An arginine stands on a strand of the target, a winged helix DNA-binding domain protein from Mycobacteriales, offering a binder both a charged side chain and a backbone open to hydrogen bonds. The binder here is a 122-residue nanobody. All structures and binding verdicts are computed predictions, with no experiment behind them.

Target sequence: MSLTQLSALASLSADGPMTPGALAAKERVQPPSMTRVIASLADLGLVVRTPHPTDGRQIIVSLSDSGQALVTDETSAREKWMNDRLAALDDSQIAVLRESVEIISSMVSDSE

Starting nanobody: QVQLQESGGGLVQAGGSLRLSCAASGTIRRINAMGWYRQAPGKEREFVATIYRNRYAMYADSVKGRFTISRDNAKNTVYLQMNSLKPEDTAVYYCAVSLGGYDPSRPPDFYWGQGTQVTVSS

This is the structural model for those sequences.
């Protein structure tokens, strides 16, 4: 699976079901490209299309059970990997990491 | 073929509460979206709320904070808890479900219930 496909699944998990246009905007890709990504994910059985609740011309893209399971398993693996690495650090290394997070958080907040 | 059975409608005074239920049967396929629409006399059917299999919910602005949608996936049942009811909430409430589609050439559609009357008196 491509990075764009995995990122789209993660966005659907974090932000919930949405239109293809909204998903394209979140992923910073052009709408035709997102249409192809969604079609590919649907062919894999990872996303489903349902009618838009208020606009009959549009659809909502949401995770299937398989899509949710894939995202959950990847998130759990990332969390385990990070926890194992953090458990191997000494107190001074953790302090440096804590300061780095504060600096990065400040930079991200400034860059709206 | 999906069959929907709504229940829980009725007459209630303004400020009161009702809980609607809708059970889906007749399919072995998993139901992706389950929701509620309503139609007041002389008006078009309008969206109330929908909930997806991962329990993410969307609401119409007019019911946010007063209505709560939930689902039991094992029973294929969707619920609408309606609190702080107003006379404007008087309508026939319809259950709607979608199995979801994977094929972009076949537009997804809703299966609809028969409706249950909710009447909110002043």

Numbering runs sequentially along each chain, without an antibody scheme. The arginine is target R49, and the binder's third loop, CDR3, lies along it and its neighbours. CDR1 reaches target V48, T50, S62 and D65, CDR2 covers target G16, P17, I60 and D65, and the framework meets target P53 and T54. Each candidate is built on the best design so far, the incumbent.

## Candidate 1

P108E and F110A, applied to the starting nanobody, yield a far looser predicted binder. In the incumbent, binder P108 rests against target R49, T50, P51 and I59, while binder F110 also leans on target P51. The candidate has no reliable pose. Adding a charge and removing a ring plausibly spoil this packing, though their effects cannot be separated. The starting design stays.

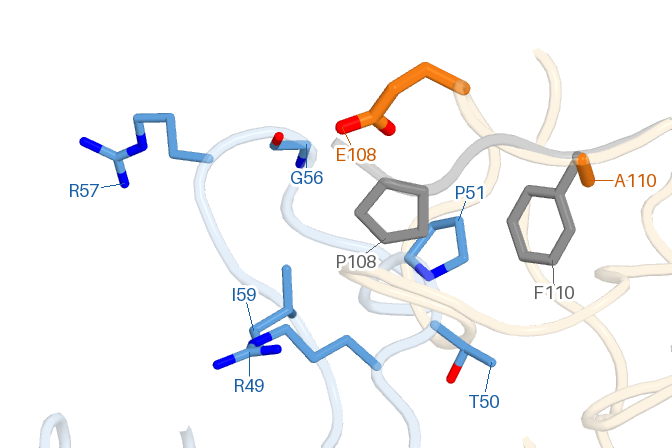
P108E and F110A overlaid on the earlier pose near target R49, T50, P51 and I59, with old side chains gray, new ones orange and target residues blue. These views use one predicted model apiece and draw its polar contacts as dashes; a bond that most other predictions lack is treated as absent in the text.

## Candidate 2

The takeaway for G101A, P104D and D109Y: predicted binding improves. Binder P104 only lay against target R49, whereas D104 forms a salt bridge with it. Binder A101 keeps the backbone hydrogen bond to that arginine, and position 109 still only grazes target P51. Charge pairing is a likely contributor, and alanine may stiffen CDR3, but neither is tested alone. All three changes carry forward.

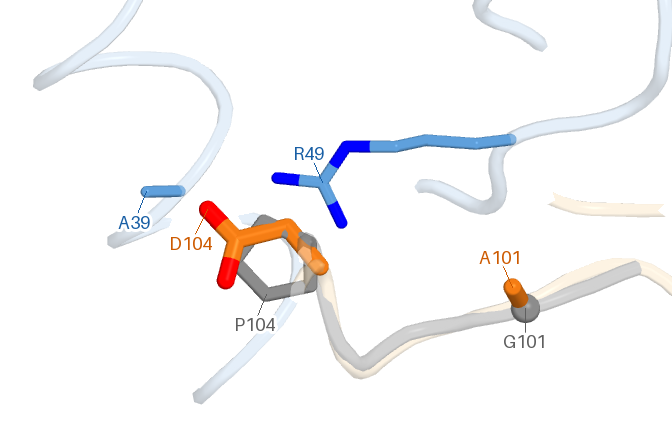
G101A and P104D beside target A39 and R49.

## Candidate 3

As a result of N32D and F110A, predicted affinity falls sharply. Binder N32 touches target V48 and T50 and hydrogen-bonds to target S62; aspartate, lacking the amide donor, keeps only V48. Binder A110 loses the ring's hold on target P51. Elsewhere, binder S98 leaves target T50, while the binder's own T50 picks up target P53. Either change could be responsible, and both are dropped.

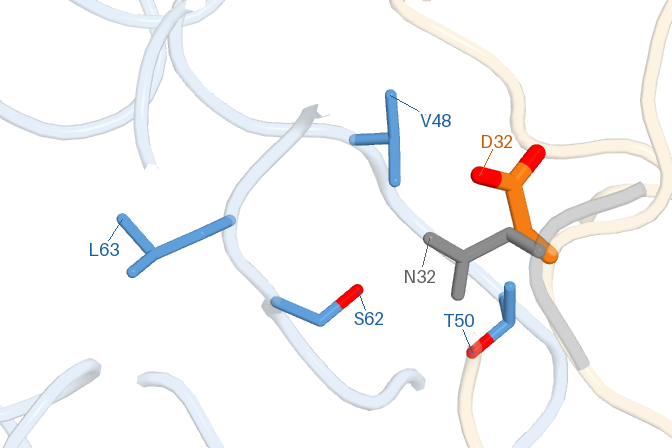
N32D among target V48, T50, S62 and L63.

## Candidate 4

Relative to the incumbent, a design with A101G and D104P is predicted to bind far worse. Both changes restore starting residues. Binder G101 still makes the backbone bond to target R49, but P104 trades the salt bridge for a glancing contact. Because binder Y109 remains, the incumbent's advantage appears to depend on A101, D104 or both. The incumbent stands.

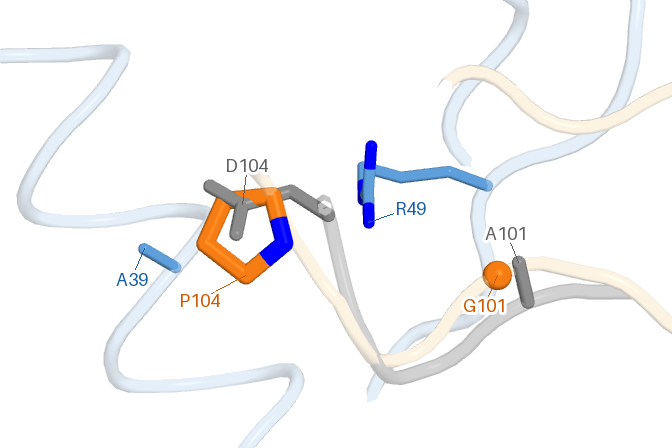
A101G and D104P beside target A39 and R49.

## Candidate 5

The verdict on Y52V and F110Y is greatly reduced binding in the model. Binder Y52 spans target P17 and I60, and binder F110 covers target P51. The candidate cannot be placed with confidence, so its contacts are unknown. Valine may be too short for that span, or the new hydroxyl may sit poorly by the proline. Neither is kept.

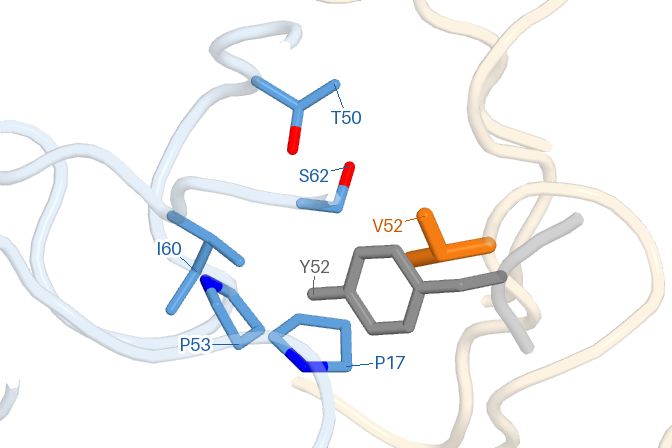
Y52V with target P17, T50 and I60.

## Candidate 6

Y56W, S98Y and A101I, applied to the incumbent, yield a much weaker predicted binder. Beforehand, binder Y56 lies over target D15, G16 and P17, binder S98 meets target T50, and binder A101 bonds to the backbone of target R49. No dependable pose emerges afterwards. Every change adds bulk, so crowding is a reasonable guess, though its location is unclear. All are discarded.

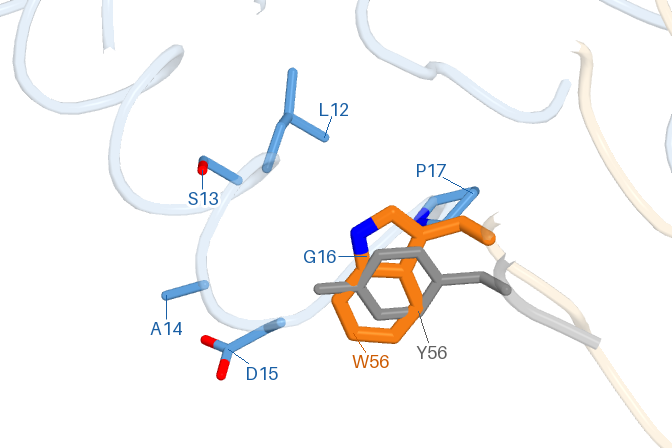
Y56W along target residues L12 to P17.

## Candidate 7

For Y56T and P108F, the takeaway is that computed binding deteriorates badly, and the pose becomes uncertain. Threonine removes the flat ring that covered target D15 to P17. Phenylalanine puts a large side chain where a compact, rigid proline nestled against target R49 to P51 and I59. Either could upset the fit, and the incumbent remains.

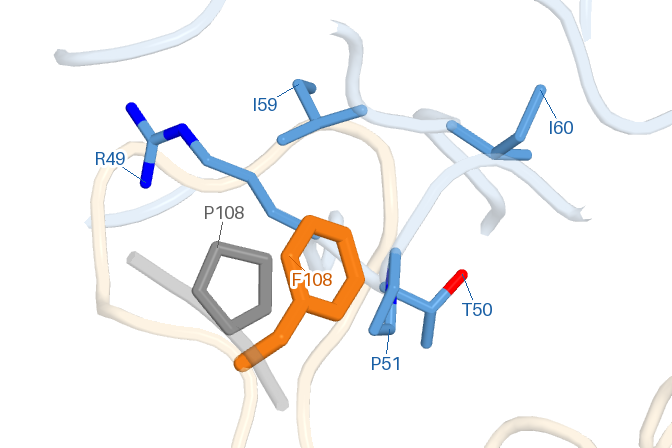
P108F overlaid on the earlier pose, with target R49, T50, P51 and I59.

## Candidate 8

With N54T, Y102W and Y109G, expected affinity decreases steeply. Binder N54 and Y109 only brush target Q68 and P51, respectively. Binder Y102 does much more, lying against target A42, G45, V47, V48 and S64 and making a backbone hydrogen bond to target R49. Tryptophan may not fit there, or glycine may loosen CDR3, but there is no trustworthy pose to check. Nothing carries forward.

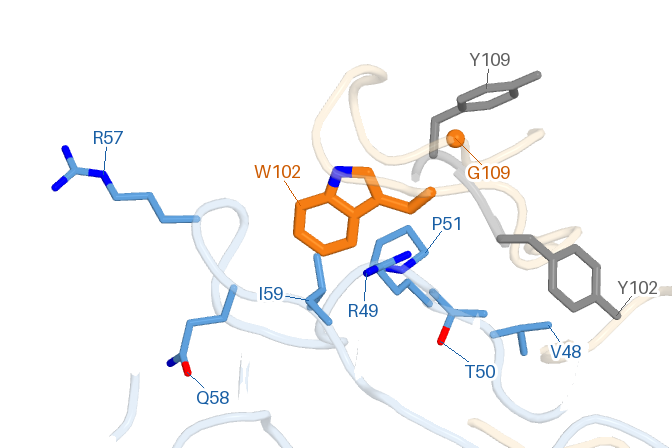
Y102W and Y109G overlaid on the earlier pose, near target V48, R49, P51 and I59.

## Candidate 9

Against the incumbent, the candidate with Y56F and A101Q is predicted to bind better. Binder F56 covers target D15, G16 and P17 just as tyrosine did, suggesting that the hydroxyl is dispensable. Binder Q101 keeps the backbone pairing with target R49, which needs no particular side chain. These unchanged contacts do not explain the gain or assign it to either change. Both join the incumbent.

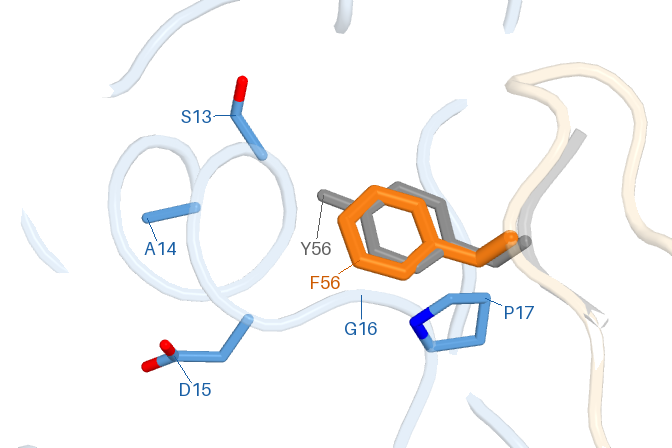
Y56F beside target D15, G16 and P17.

## Candidate 10

The computed verdict on Y52F, Y102K and Y109N is much reduced binding. Binder F52 still meets target P17 and I60, and position 109 stays marginal. The visible loss is at binder 102, where lysine retains target A42 and the backbone bond but gives up target G45, V47 and V48. A flexible, charged chain probably covers this nonpolar patch less well than a ring. The changes are set aside.

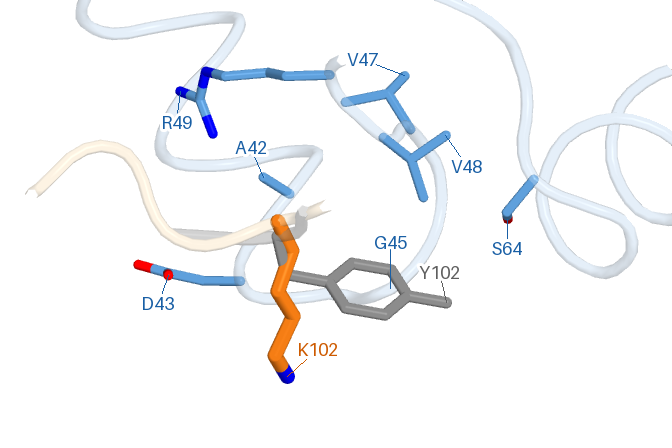
Y102K with target A42, G45, V47, V48 and R49.

## Candidate 11

Y52F, D104S and F110M together yield a far looser binder in the model. In the current incumbent, binder D104 lies against target R49, though without a modelled salt bridge; serine hardly reaches it. Binder F52 and M110 keep their predecessors' partners, and binder M58 gains target P17 and I60. Losing the acid beside the arginine is one plausible cost, but the missing hydroxyl at 52 or ring at 110 may also matter. The incumbent holds.

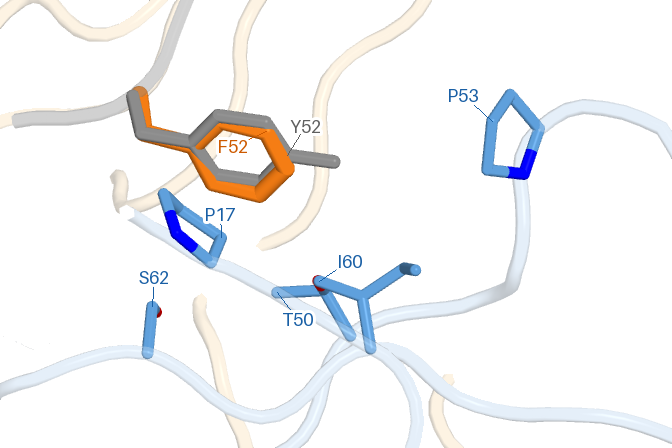
Y52F with target P17, T50, I60 and S62.

## Candidate 12

The takeaway for Y52S and Y102F: predicted binding deteriorates severely, leaving no credible pose. Serine removes the ring that bridged target P17 and I60. Phenylalanine removes only a hydroxyl from the ring lying on target A42, G45, V47 and V48. The first is the larger chemical loss, but the second cannot be assumed harmless. Both are dropped.

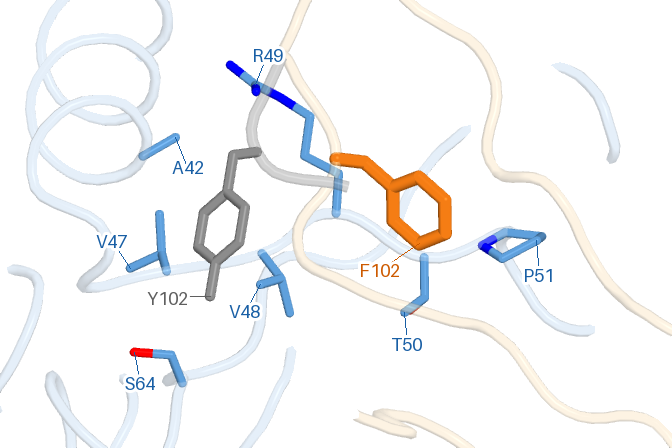
Y102F overlaid on the earlier pose, near target A42, V47, V48 and S64.

## Candidate 13

As a result of N32V, G100I and P108E, modelled affinity drops heavily. Binder V32 still touches target V48 and T50 but cannot hydrogen-bond to target S62. Binder I100 settles on target V48, which glycine only skimmed, while binder E108 keeps just target P51. Binder R30 also loses its salt bridge to target D65, and binder A33 and Y102 lose target T50 and A42, respectively. Such scattered losses suggest a shifted fit. The incumbent stays.

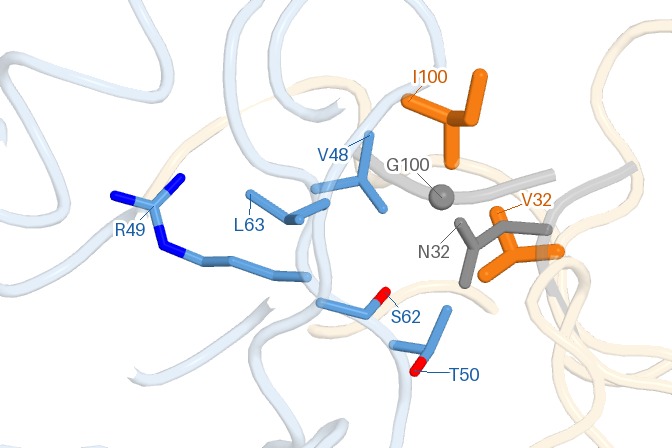
N32V and G100I near target V48, R49, T50 and S62.

## Candidate 14

Relative to the incumbent, the candidate with Q101G and D104P is expected to bind far worse. Both binder positions engage target R49 beforehand, and the new pose is unresolved. Glycine and proline again return as a pair, as in candidate 4, so extra loop flexibility and loss of the acid remain competing explanations. Neither is adopted.

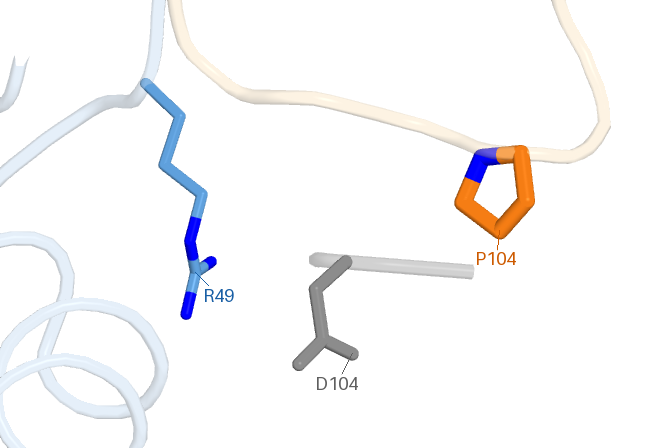
D104P overlaid on the earlier pose beside target R49.

## Candidate 15

The verdict on Y52P, N54D and D103Y is sharply reduced predicted binding, with no convincing placement. In the incumbent, binder N54 only skims target L12, P17 and Q68, and binder D103 hardly meets target R49. Proline at 52 is the natural suspect, since it removes the ring from target P17 and I60 and may distort CDR2, but the charge changes could contribute. None is retained.

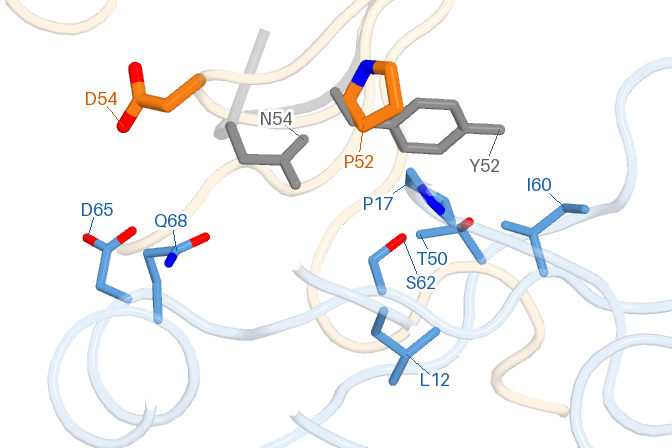
Y52P and N54D overlaid on the earlier pose, near target L12, P17, I60 and Q68.

## Candidate 16

R53G and F56L, applied to the incumbent, yield a much looser predicted binder. Glycine erases binder R53's packing and salt bridge with target D65, and binder L56 keeps target G16 and P17 but loses D15. Binder R30 and N32 also lose their bonds to target D65 and S62, although binder Y52 gains target T50. Leaving that target aspartate without either arginine is probably costly, though the leucine may share the blame. Both changes are rejected.

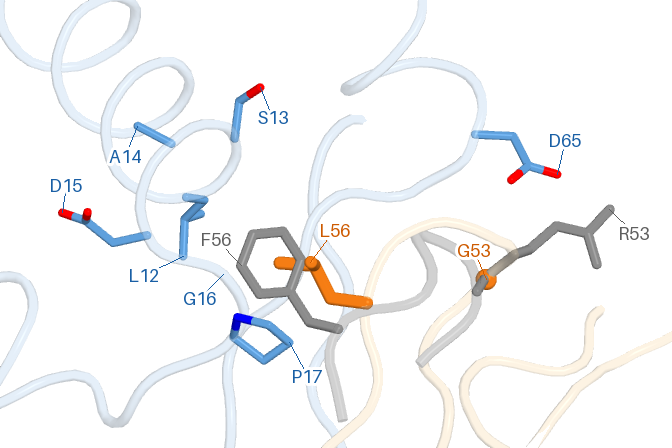
F56L and R53G with target D15, G16, P17 and D65.

## The resulting design

The best design is candidate 9, which carries Y56F, G101Q, P104D and D109Y. It is predicted to bind far better than the start, and its interface is modelled with confidence.

Final sequence: QVQLQESGGGLVQAGGSLRLSCAASGTIRRINAMGWYRQAPGKEREFVATIYRNRFAMYADSVKGRFTISRDNAKNTVYLQMNSLKPEDTAVYYCAVSLGQYDDSRPPYFYWGQGTQVTVSS

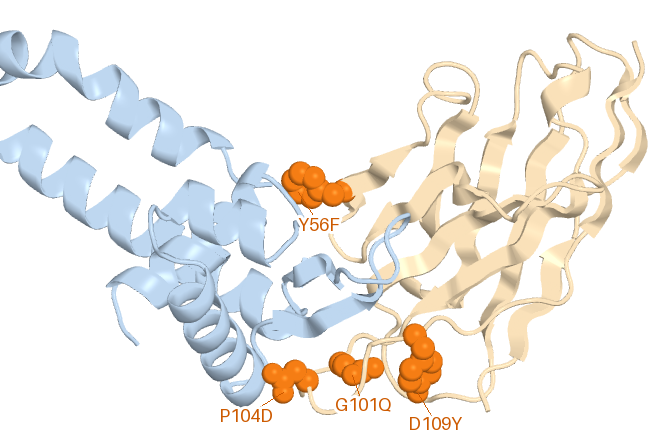
The whole final complex, with the target pale blue, the binder pale orange and side chains that differ from the start as orange spheres.

The predictions favor a CDR3 fitted closely around target R49, with backbone hydrogen bonds from binder 101 and 102, and alanine or glutamine at 101 paired with aspartate at 104. On either side, they favor binder Y102 on the nonpolar patch around target V47 and V48, and compact P108 and aromatic F110 against target P51.

Elsewhere, the favored binder sets the rings of Y52 and F56 around target P17, the amide of N32 at target S62, and the positive charges of R30 and R53 at target D65. Its framework aromatics Y37 and F47 meet target P53, but are never varied.

Because the changes come in groups, the cautions are inferences. The predictions argue against shrinking the binder's contacting rings, putting charge at 32, 102 or 108, adding bulk where CDR3 already fits closely, removing R53, or returning to glycine and proline at 101 and 104.